The target was the CRISPR-associated endonuclease Cas1 from Thermus thermophilus.

Target sequence: MTLHLTRQGATLRLRQGRLLLEEEGREVAGFPARQVRSVALLERHRLPEAGGVVEALARAEGALGLERLRGAEGEGSRVYFQGLARLLGPYGFGGRTRRPPRDPVNAALSYGYALLLGRVLVAVRLAGLHPEVGFLHAEGRRSPALALDLMEEFRVPVVDQVVLSAFRRGLLTPSHAEVREGGVYLNEEGRRRLIQLFEERLLEGVSHPLGFRKPLGETIEVQAQRLKAALLGRGRYTPFYLWR

Starting minibinder: SRRERRRRYRITKMEAELIAEIVEVLAKEIEKKPSKSLIYELIILELVVEDLKEILEEMEAEE

Structure prediction before any mutation:
């Protein structure tokens, strides 16, 4: 499957869980498939920010040292949310805010990510893994690091897509949110509606890079089992991504 | 028909329990080192736990 970004004659290609940047038929950069999910969503909506995310990923691939790598990854996330803001600006979204959320779209994103975390925690537990395997959240605190790593494969195709569709279709509106102590949170009606839409999204069938098709919710469980197998030395881990 | 009886939610008690465990850990961390950003995360997780528990109760009452 090939995504064509024709900036300066470059072509973007997805192969074996990597996003490859090619120029004149030669690979010049490659990125982990986990980053491709943002590009795919932006491309579906024909947003120019898809190219900006690819450029940020290319800089991350070429980065030397931790600070340059962190700078490049932050730029990619910023550009991605700028692209989303073109579609969600009418609803008050100008970029990602979470400490606290400052608009109804950010309130929905934060709540939806918490729903996804819960579903991923179940998948990890059912696979027989401890959610804390892998690592510490910031500053040495214990956290569900394994679940957070697995969750990254599903944020965009599950939560971002649901929230984007919900606001653009009028299923969620600013009236589904309220101001509380310096932040914006979904009210009860909004939370209940987002849960319904989230559950419906998990029932949708999706194609896995390994060639099978299952509901998205079951795909989360498959990824947890495959992560376990890889941790036990029983094969290569293939990240999940949607590339339609 | 039987399609009208299919469950709308696939939420489980385990899901709510696992998030509740995170809420407890986060609350203890906030007591050790107060953080406004962690408080905001806690608020959202508490809302999720309460909503999942409410839905679970509704599912049990309907069966």

All structures and outcomes here came from computational prediction, and none was measured.

## Leu52Glu

Leu52, in the binder's second helix, only grazed the target's Leu115. With Leu52Glu, predicted binding went down sharply. The variant had no reliable pose to inspect, but a charge may have been costly beside that nonpolar side chain.

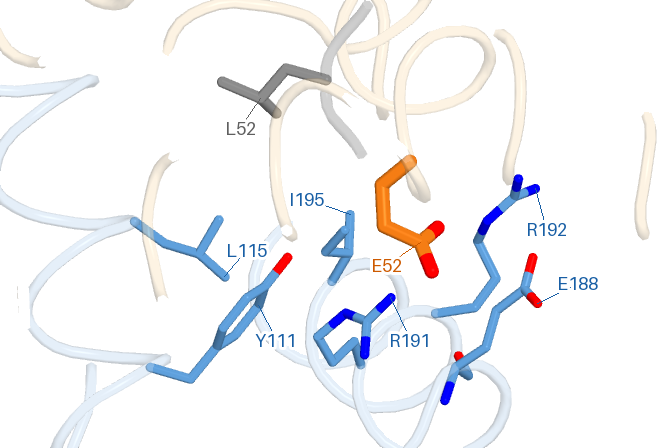
Leu52Glu overlaid on the earlier pose near target Tyr111, Leu115 and Ile195, with the old side chain gray, the new one orange and target residues blue. Dashes in these pictures mark polar contacts in a single prediction; a bond that most other predictions lack is treated as absent in the text.

## Glu15Tyr and Glu24Lys

In the first helix, Glu15 lay against target Gly118, Arg119 and Val122 and formed a salt bridge with Arg119, while Glu24 had no lasting contact. The pair seemed to hurt predicted binding badly. No dependable pose emerged, and neither swap could be blamed separately.

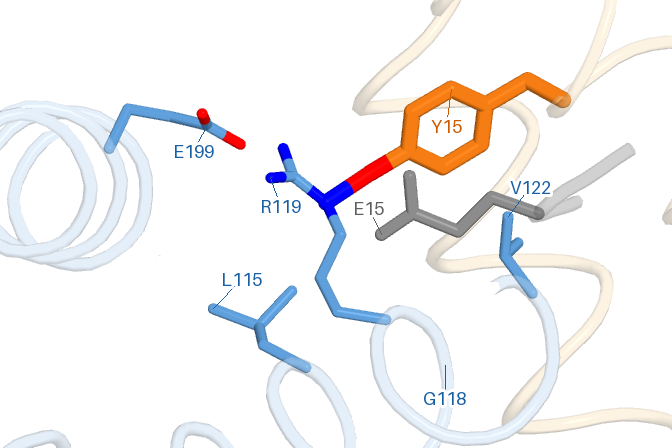
Glu15Tyr with target Gly118, Arg119 and Val122.

## Glu58Leu

Glu58, late in the second helix, formed a salt bridge with target Arg192. Glu58Leu was predicted to destabilize the complex greatly. The binder could not be placed with confidence, plausibly because leucine had no charge to pair with the arginine.

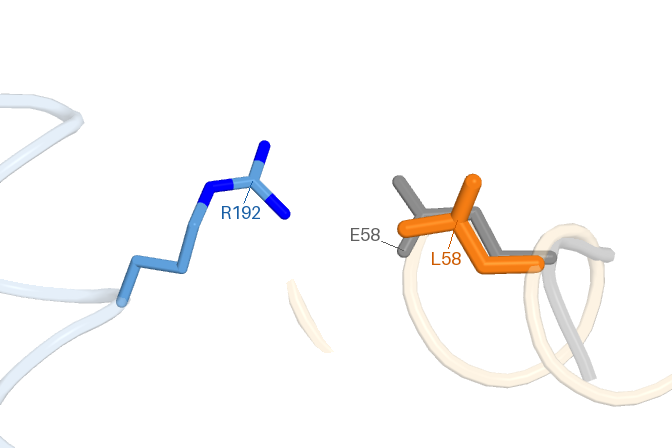
Glu58Leu with target Arg192.

## Leu38Tyr and Ile44Leu

In the second helix, Leu38 brushed target Arg141, and Ile44 rested against Ser110, Tyr111 and Tyr185. These swaps, placed in the running best, shifted predicted binding unfavorably. Tyr38 leaned on target Phe135 and hydrogen-bonded to its backbone, but Leu44 kept only Ser110. The binder also moved, and its Met14 left target Val122, Arg125 and Leu126. The lost packing may have outweighed the gain.

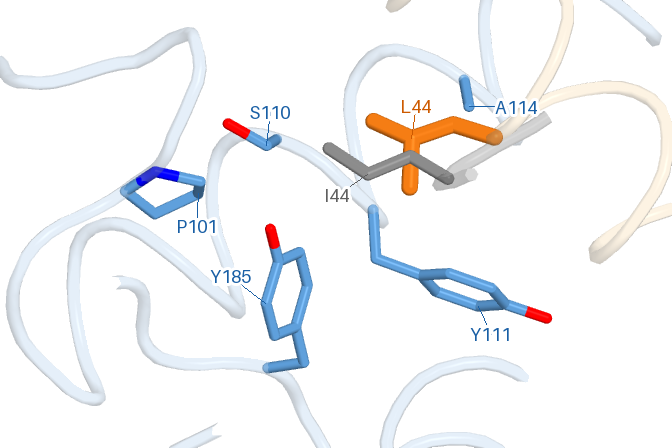
Ile44Leu with target Ser110, Tyr111 and Tyr185.

## Ile22Val and Ser37Glu

Ile22, in the first helix, sat against target Leu121 and Pro144, and Ser37, early in the second, met Arg99. With both swaps, predicted binding went up, and the variant became the running best. Val22 only skimmed target Leu121 and Phe135, while Glu37 added a salt bridge to Arg99. That charge pair was a likely contributor, though the swaps were not separated here.

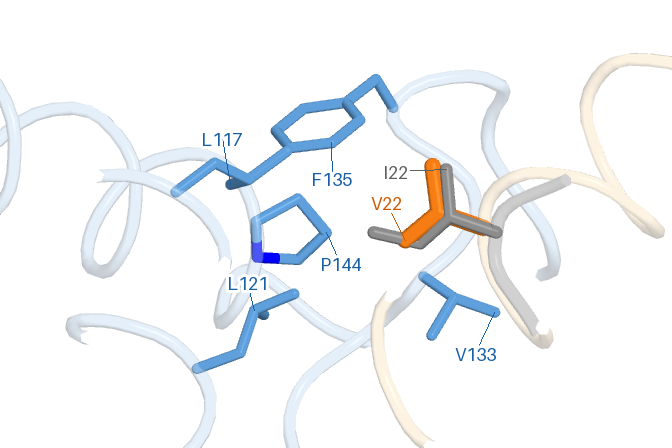
Ile22Val with target Leu121, Phe135 and Pro144.

## Ile19Lys and Glu58Asp

Ile19, in the first helix, covered target Gly118, and Glu58 paired with Arg192. Together the swaps appeared to weaken predicted binding severely. In a shifted pose, Lys19 bridged to target Glu199 but came close to the like-charged Arg119, and the shorter Asp58 scarcely reached Arg192. Repulsion, the lost salt bridge or both could have been responsible.

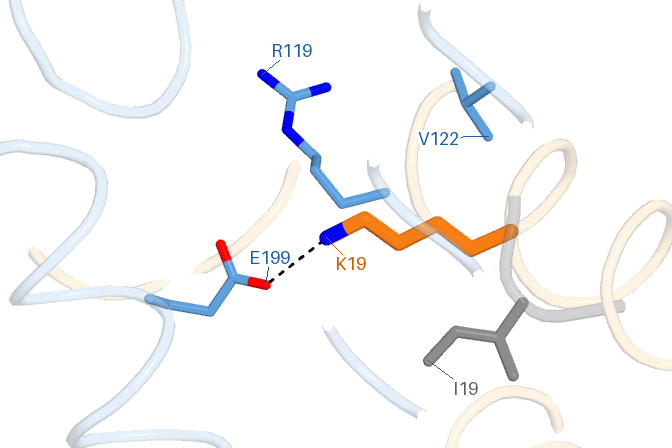
Ile19Lys with target Arg119, Val122 and Glu199, the old binder overlaid on the new pose.

## Glu29Gln

Glu29, in the first helix, had no regular partner on the target. Glu29Gln left the complex about as stable in the prediction, and the swap was not kept. Gln29 just reached target Glu132, so the position was probably peripheral. The pose shifted and binder Met14 lost its contacts, suggesting that they were dispensable.

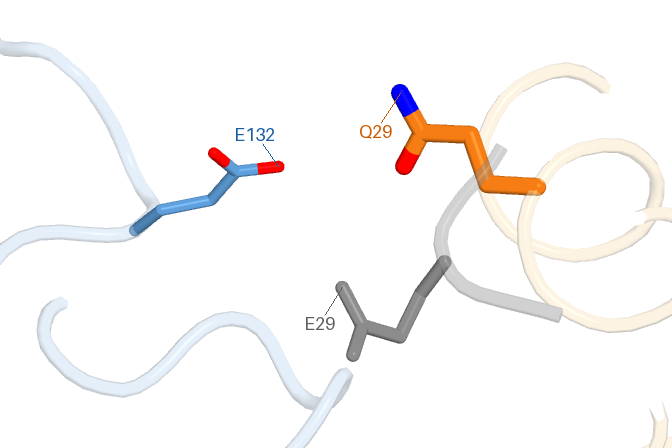
Glu29Gln with target Glu132, the old binder overlaid on the new pose.

## Glu37Leu

Glu37 lay along target Arg99 and formed a salt bridge with it. In the running best, Glu37Leu moved predicted binding in the unfavorable direction. Leu37 preserved the packing without the charge pair, which suggested that the acid mattered beside this loop arginine.

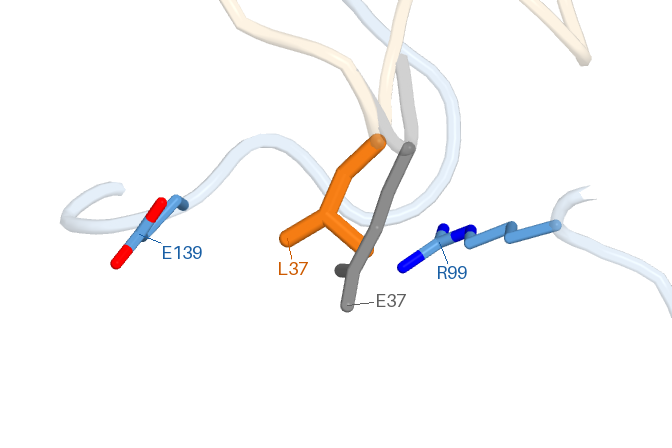
Glu37Leu with target Arg99 and Glu139.

## Ile11Gln and Glu21Phe

In the first helix, Ile11 rested on target Arg119, and Glu21 lightly touched Arg125. With these swaps, predicted binding stayed about level, and neither was carried forward. Gln11 made only glancing contacts with target Arg119, Val122 and Glu221, while Phe21 settled against Glu132. A small loss and a small gain may have cancelled.

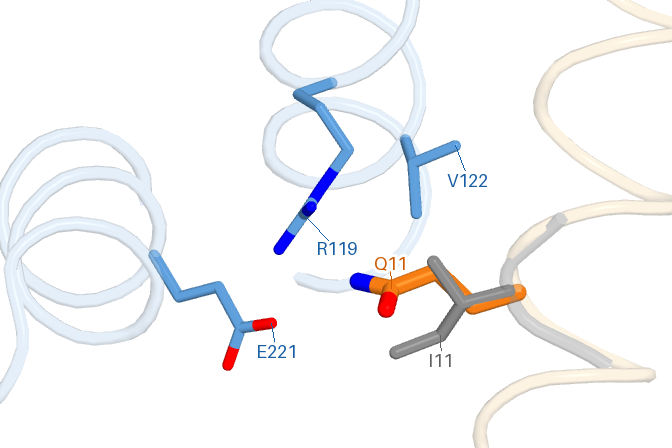
Ile11Gln with target Arg119, Val122 and Glu221.

## Glu37Asp and Asp51Gly

Glu37 paired with target Arg99. Asp51, in the second helix, hydrogen-bonded to target Tyr111 and formed a salt bridge with Arg191. The combination looked roughly neutral for predicted binding and was not kept. Asp37 held the salt bridge and added a backbone hydrogen bond with Arg99, while Gly51 gave up both polar links. The pose shifted, and new contacts, including binder Tyr9 with target Arg192, may have compensated.

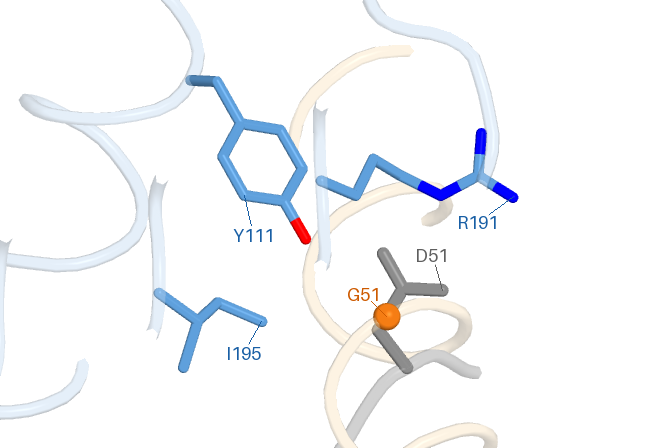
Asp51Gly with target Tyr111, Arg191 and Ile195.

## Glu15Met

In the running best, Glu15 touched target Val122 and bridged to Arg119, but also sat near the like-charged Glu199. Glu15Met was predicted to stabilize the complex, and this variant became the running best. Met15 spread across target Leu115, Gly118, Arg119 and Val122, and binder Arg8 gained a salt bridge with Glu199. A flexible, nonpolar chain probably fitted this largely hydrophobic patch while removing the repulsion.

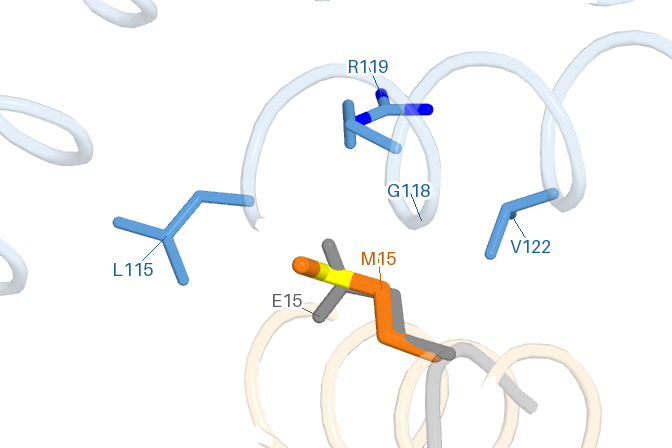
Glu15Met with target Leu115, Gly118, Arg119 and Val122.

## Ile43Glu and Lys53Asn

In the second helix, Ile43 lay against target Tyr185, and Lys53 made no persistent contact. Placed in the running best, the swaps left predicted binding about where it was and were dropped. Glu43 kept the packing and hydrogen-bonded to Tyr185, while Asn53 also found no partner. The new bond may only have repaid the cost of drawing an acid out of water.

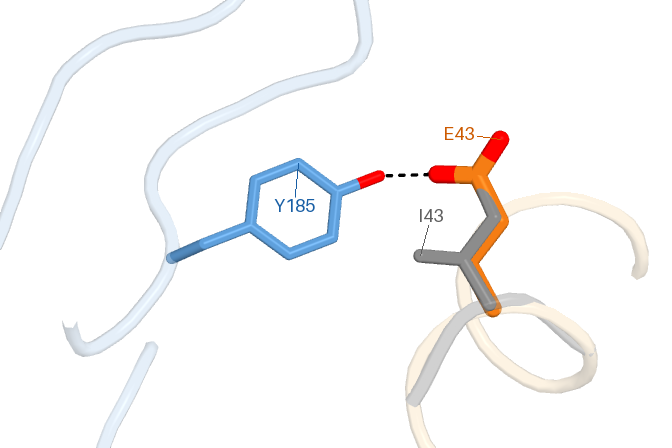
Ile43Glu with target Tyr185.

## Asp51Trp

Asp51 linked to target Tyr111 and Arg191 through its carboxylate. With Asp51Trp, predicted binding fell steeply. Trp51 pressed against target Arg191, Arg192 and Ile195 without those polar bonds, and binder Tyr40 lost its hold on Pro101, Val184 and Tyr185. Since glycine had been tolerated here alongside Glu37Asp, bulk was a likelier cause than the lost bonds alone.

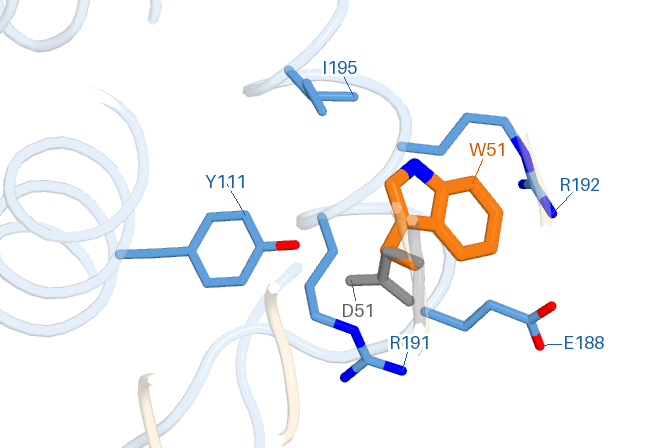
Asp51Trp with target Tyr111, Arg191, Arg192 and Ile195.

## Val22Thr

Val22 had only marginal contact with target Leu121. Val22Thr seemed about neutral for predicted binding and was not retained. The similarly sized threonine touched Leu121 just as lightly, so its polarity probably mattered little. Binder Tyr40 rearranged as it had with Trp51, so that movement alone was unlikely to explain the earlier drop.

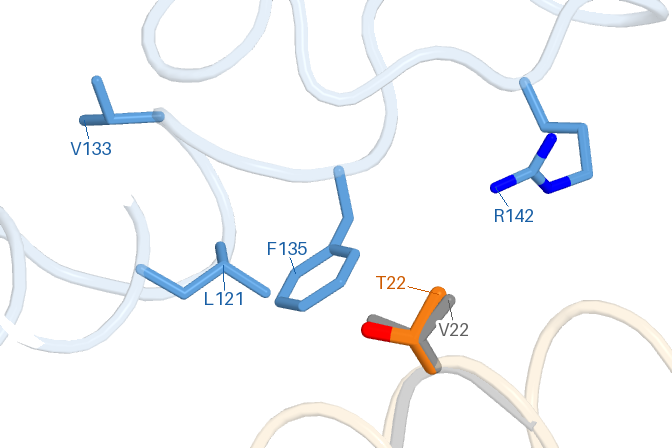
Val22Thr with target Leu121 and Phe135.

## Arg8Lys

Arg8, early in the first helix, formed a salt bridge with target Glu199. Arg8Lys left the modelled stability of the complex essentially unchanged, and arginine stayed. Lys8 made the same bridge, so either positive side chain apparently served.

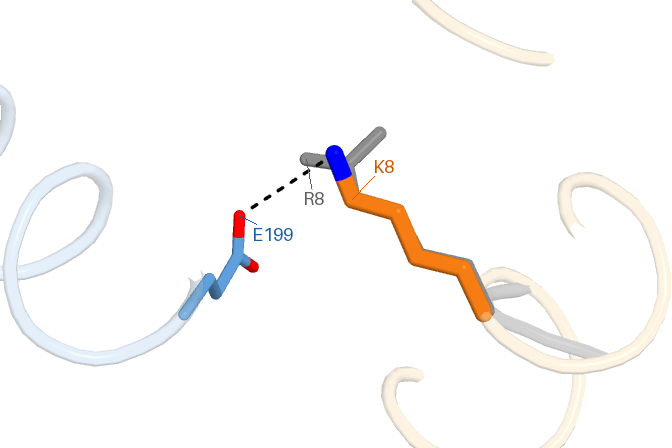
Arg8Lys with target Glu199.

## Leu18Tyr and Leu45Ala

Leu18, in the first helix, nestled against target Leu121, Val122 and Arg125, and Leu45, in the second, touched Ala114. In the running best, these swaps left predicted binding much as it was and were not adopted. Tyr18 kept all three partners, while Ala45 lost contact. The ring seemed to stand in adequately for leucine.

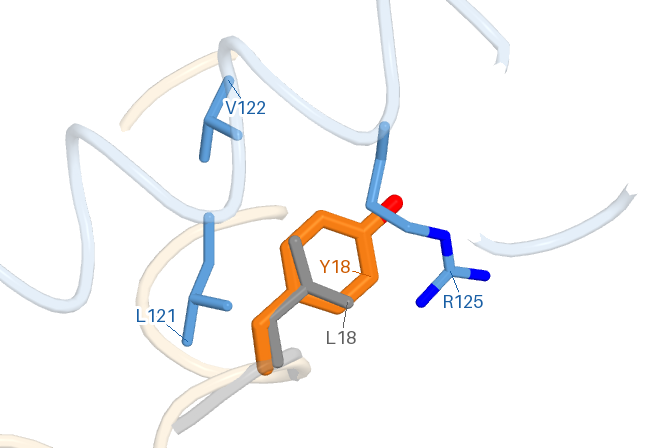
Leu18Tyr with target Leu121, Val122 and Arg125.

## Met15Phe and Leu18Glu

Met15 covered target Leu115, Gly118, Arg119 and Val122, and Leu18 met Leu121, Val122 and Arg125. With both swaps, predicted binding went down. Phe15 exchanged Val122 for target Phe198, while Glu18 bridged to Arg125 but remained against Leu121 and Val122. The rigid ring, the charge on a nonpolar surface or both may have fitted poorly.

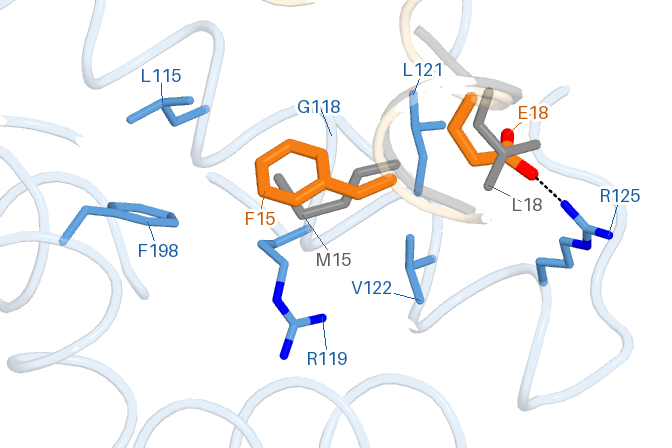
Met15Phe and Leu18Glu with target Leu115, Arg119, Leu121, Val122, Arg125 and Phe198.

## The best design and what the predictions favored

The best design carried Glu15Met, Ile22Val and Ser37Glu. It had a confidently modelled interface and was predicted to bind far better than the start.

Final sequence: SRRERRRRYRITKMMAELIAEVVEVLAKEIEKKPSKELIYELIILELVVEDLKEILEEMEAEE

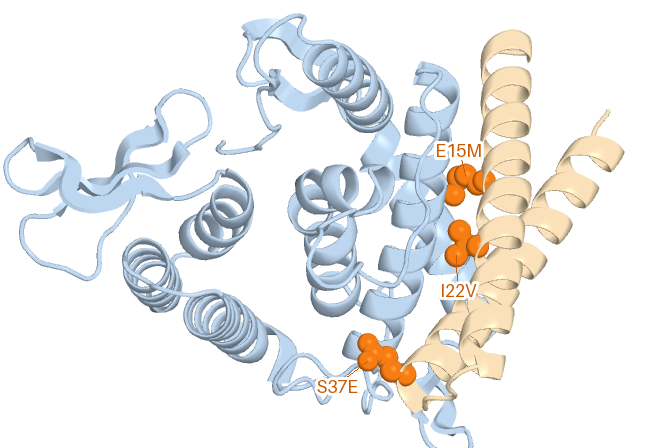
The final complex, with the target pale blue, the binder pale orange and side chains differing from the start as orange spheres.

The predictions favored nonpolar packing along the target helix from Tyr111 to Leu126, with acids reaching the arginines around it. Methionine suited binder position 15, whereas both paired variants with an aromatic there did worse. Leucine or tyrosine served at 18, and valine or threonine at 22. Binder Ile19 covered target Gly118, and Ile44 met Tyr111 and Tyr185.

The clearest charge preferences were for an acid at binder position 37, facing target Arg99, and glutamate at 58, facing Arg192. Either arginine or lysine at 8 paired with target Glu199. Position 51 accommodated a small residue, with aspartate engaging target Tyr111 and Arg191.

The predictions argued against tryptophan at binder position 51, glutamate at 52 and leucine at 37 or 58. Glutamate at 18, lysine at 19, leucine at 44 and aspartate at 58 were also suspect, though each was seen only alongside another swap.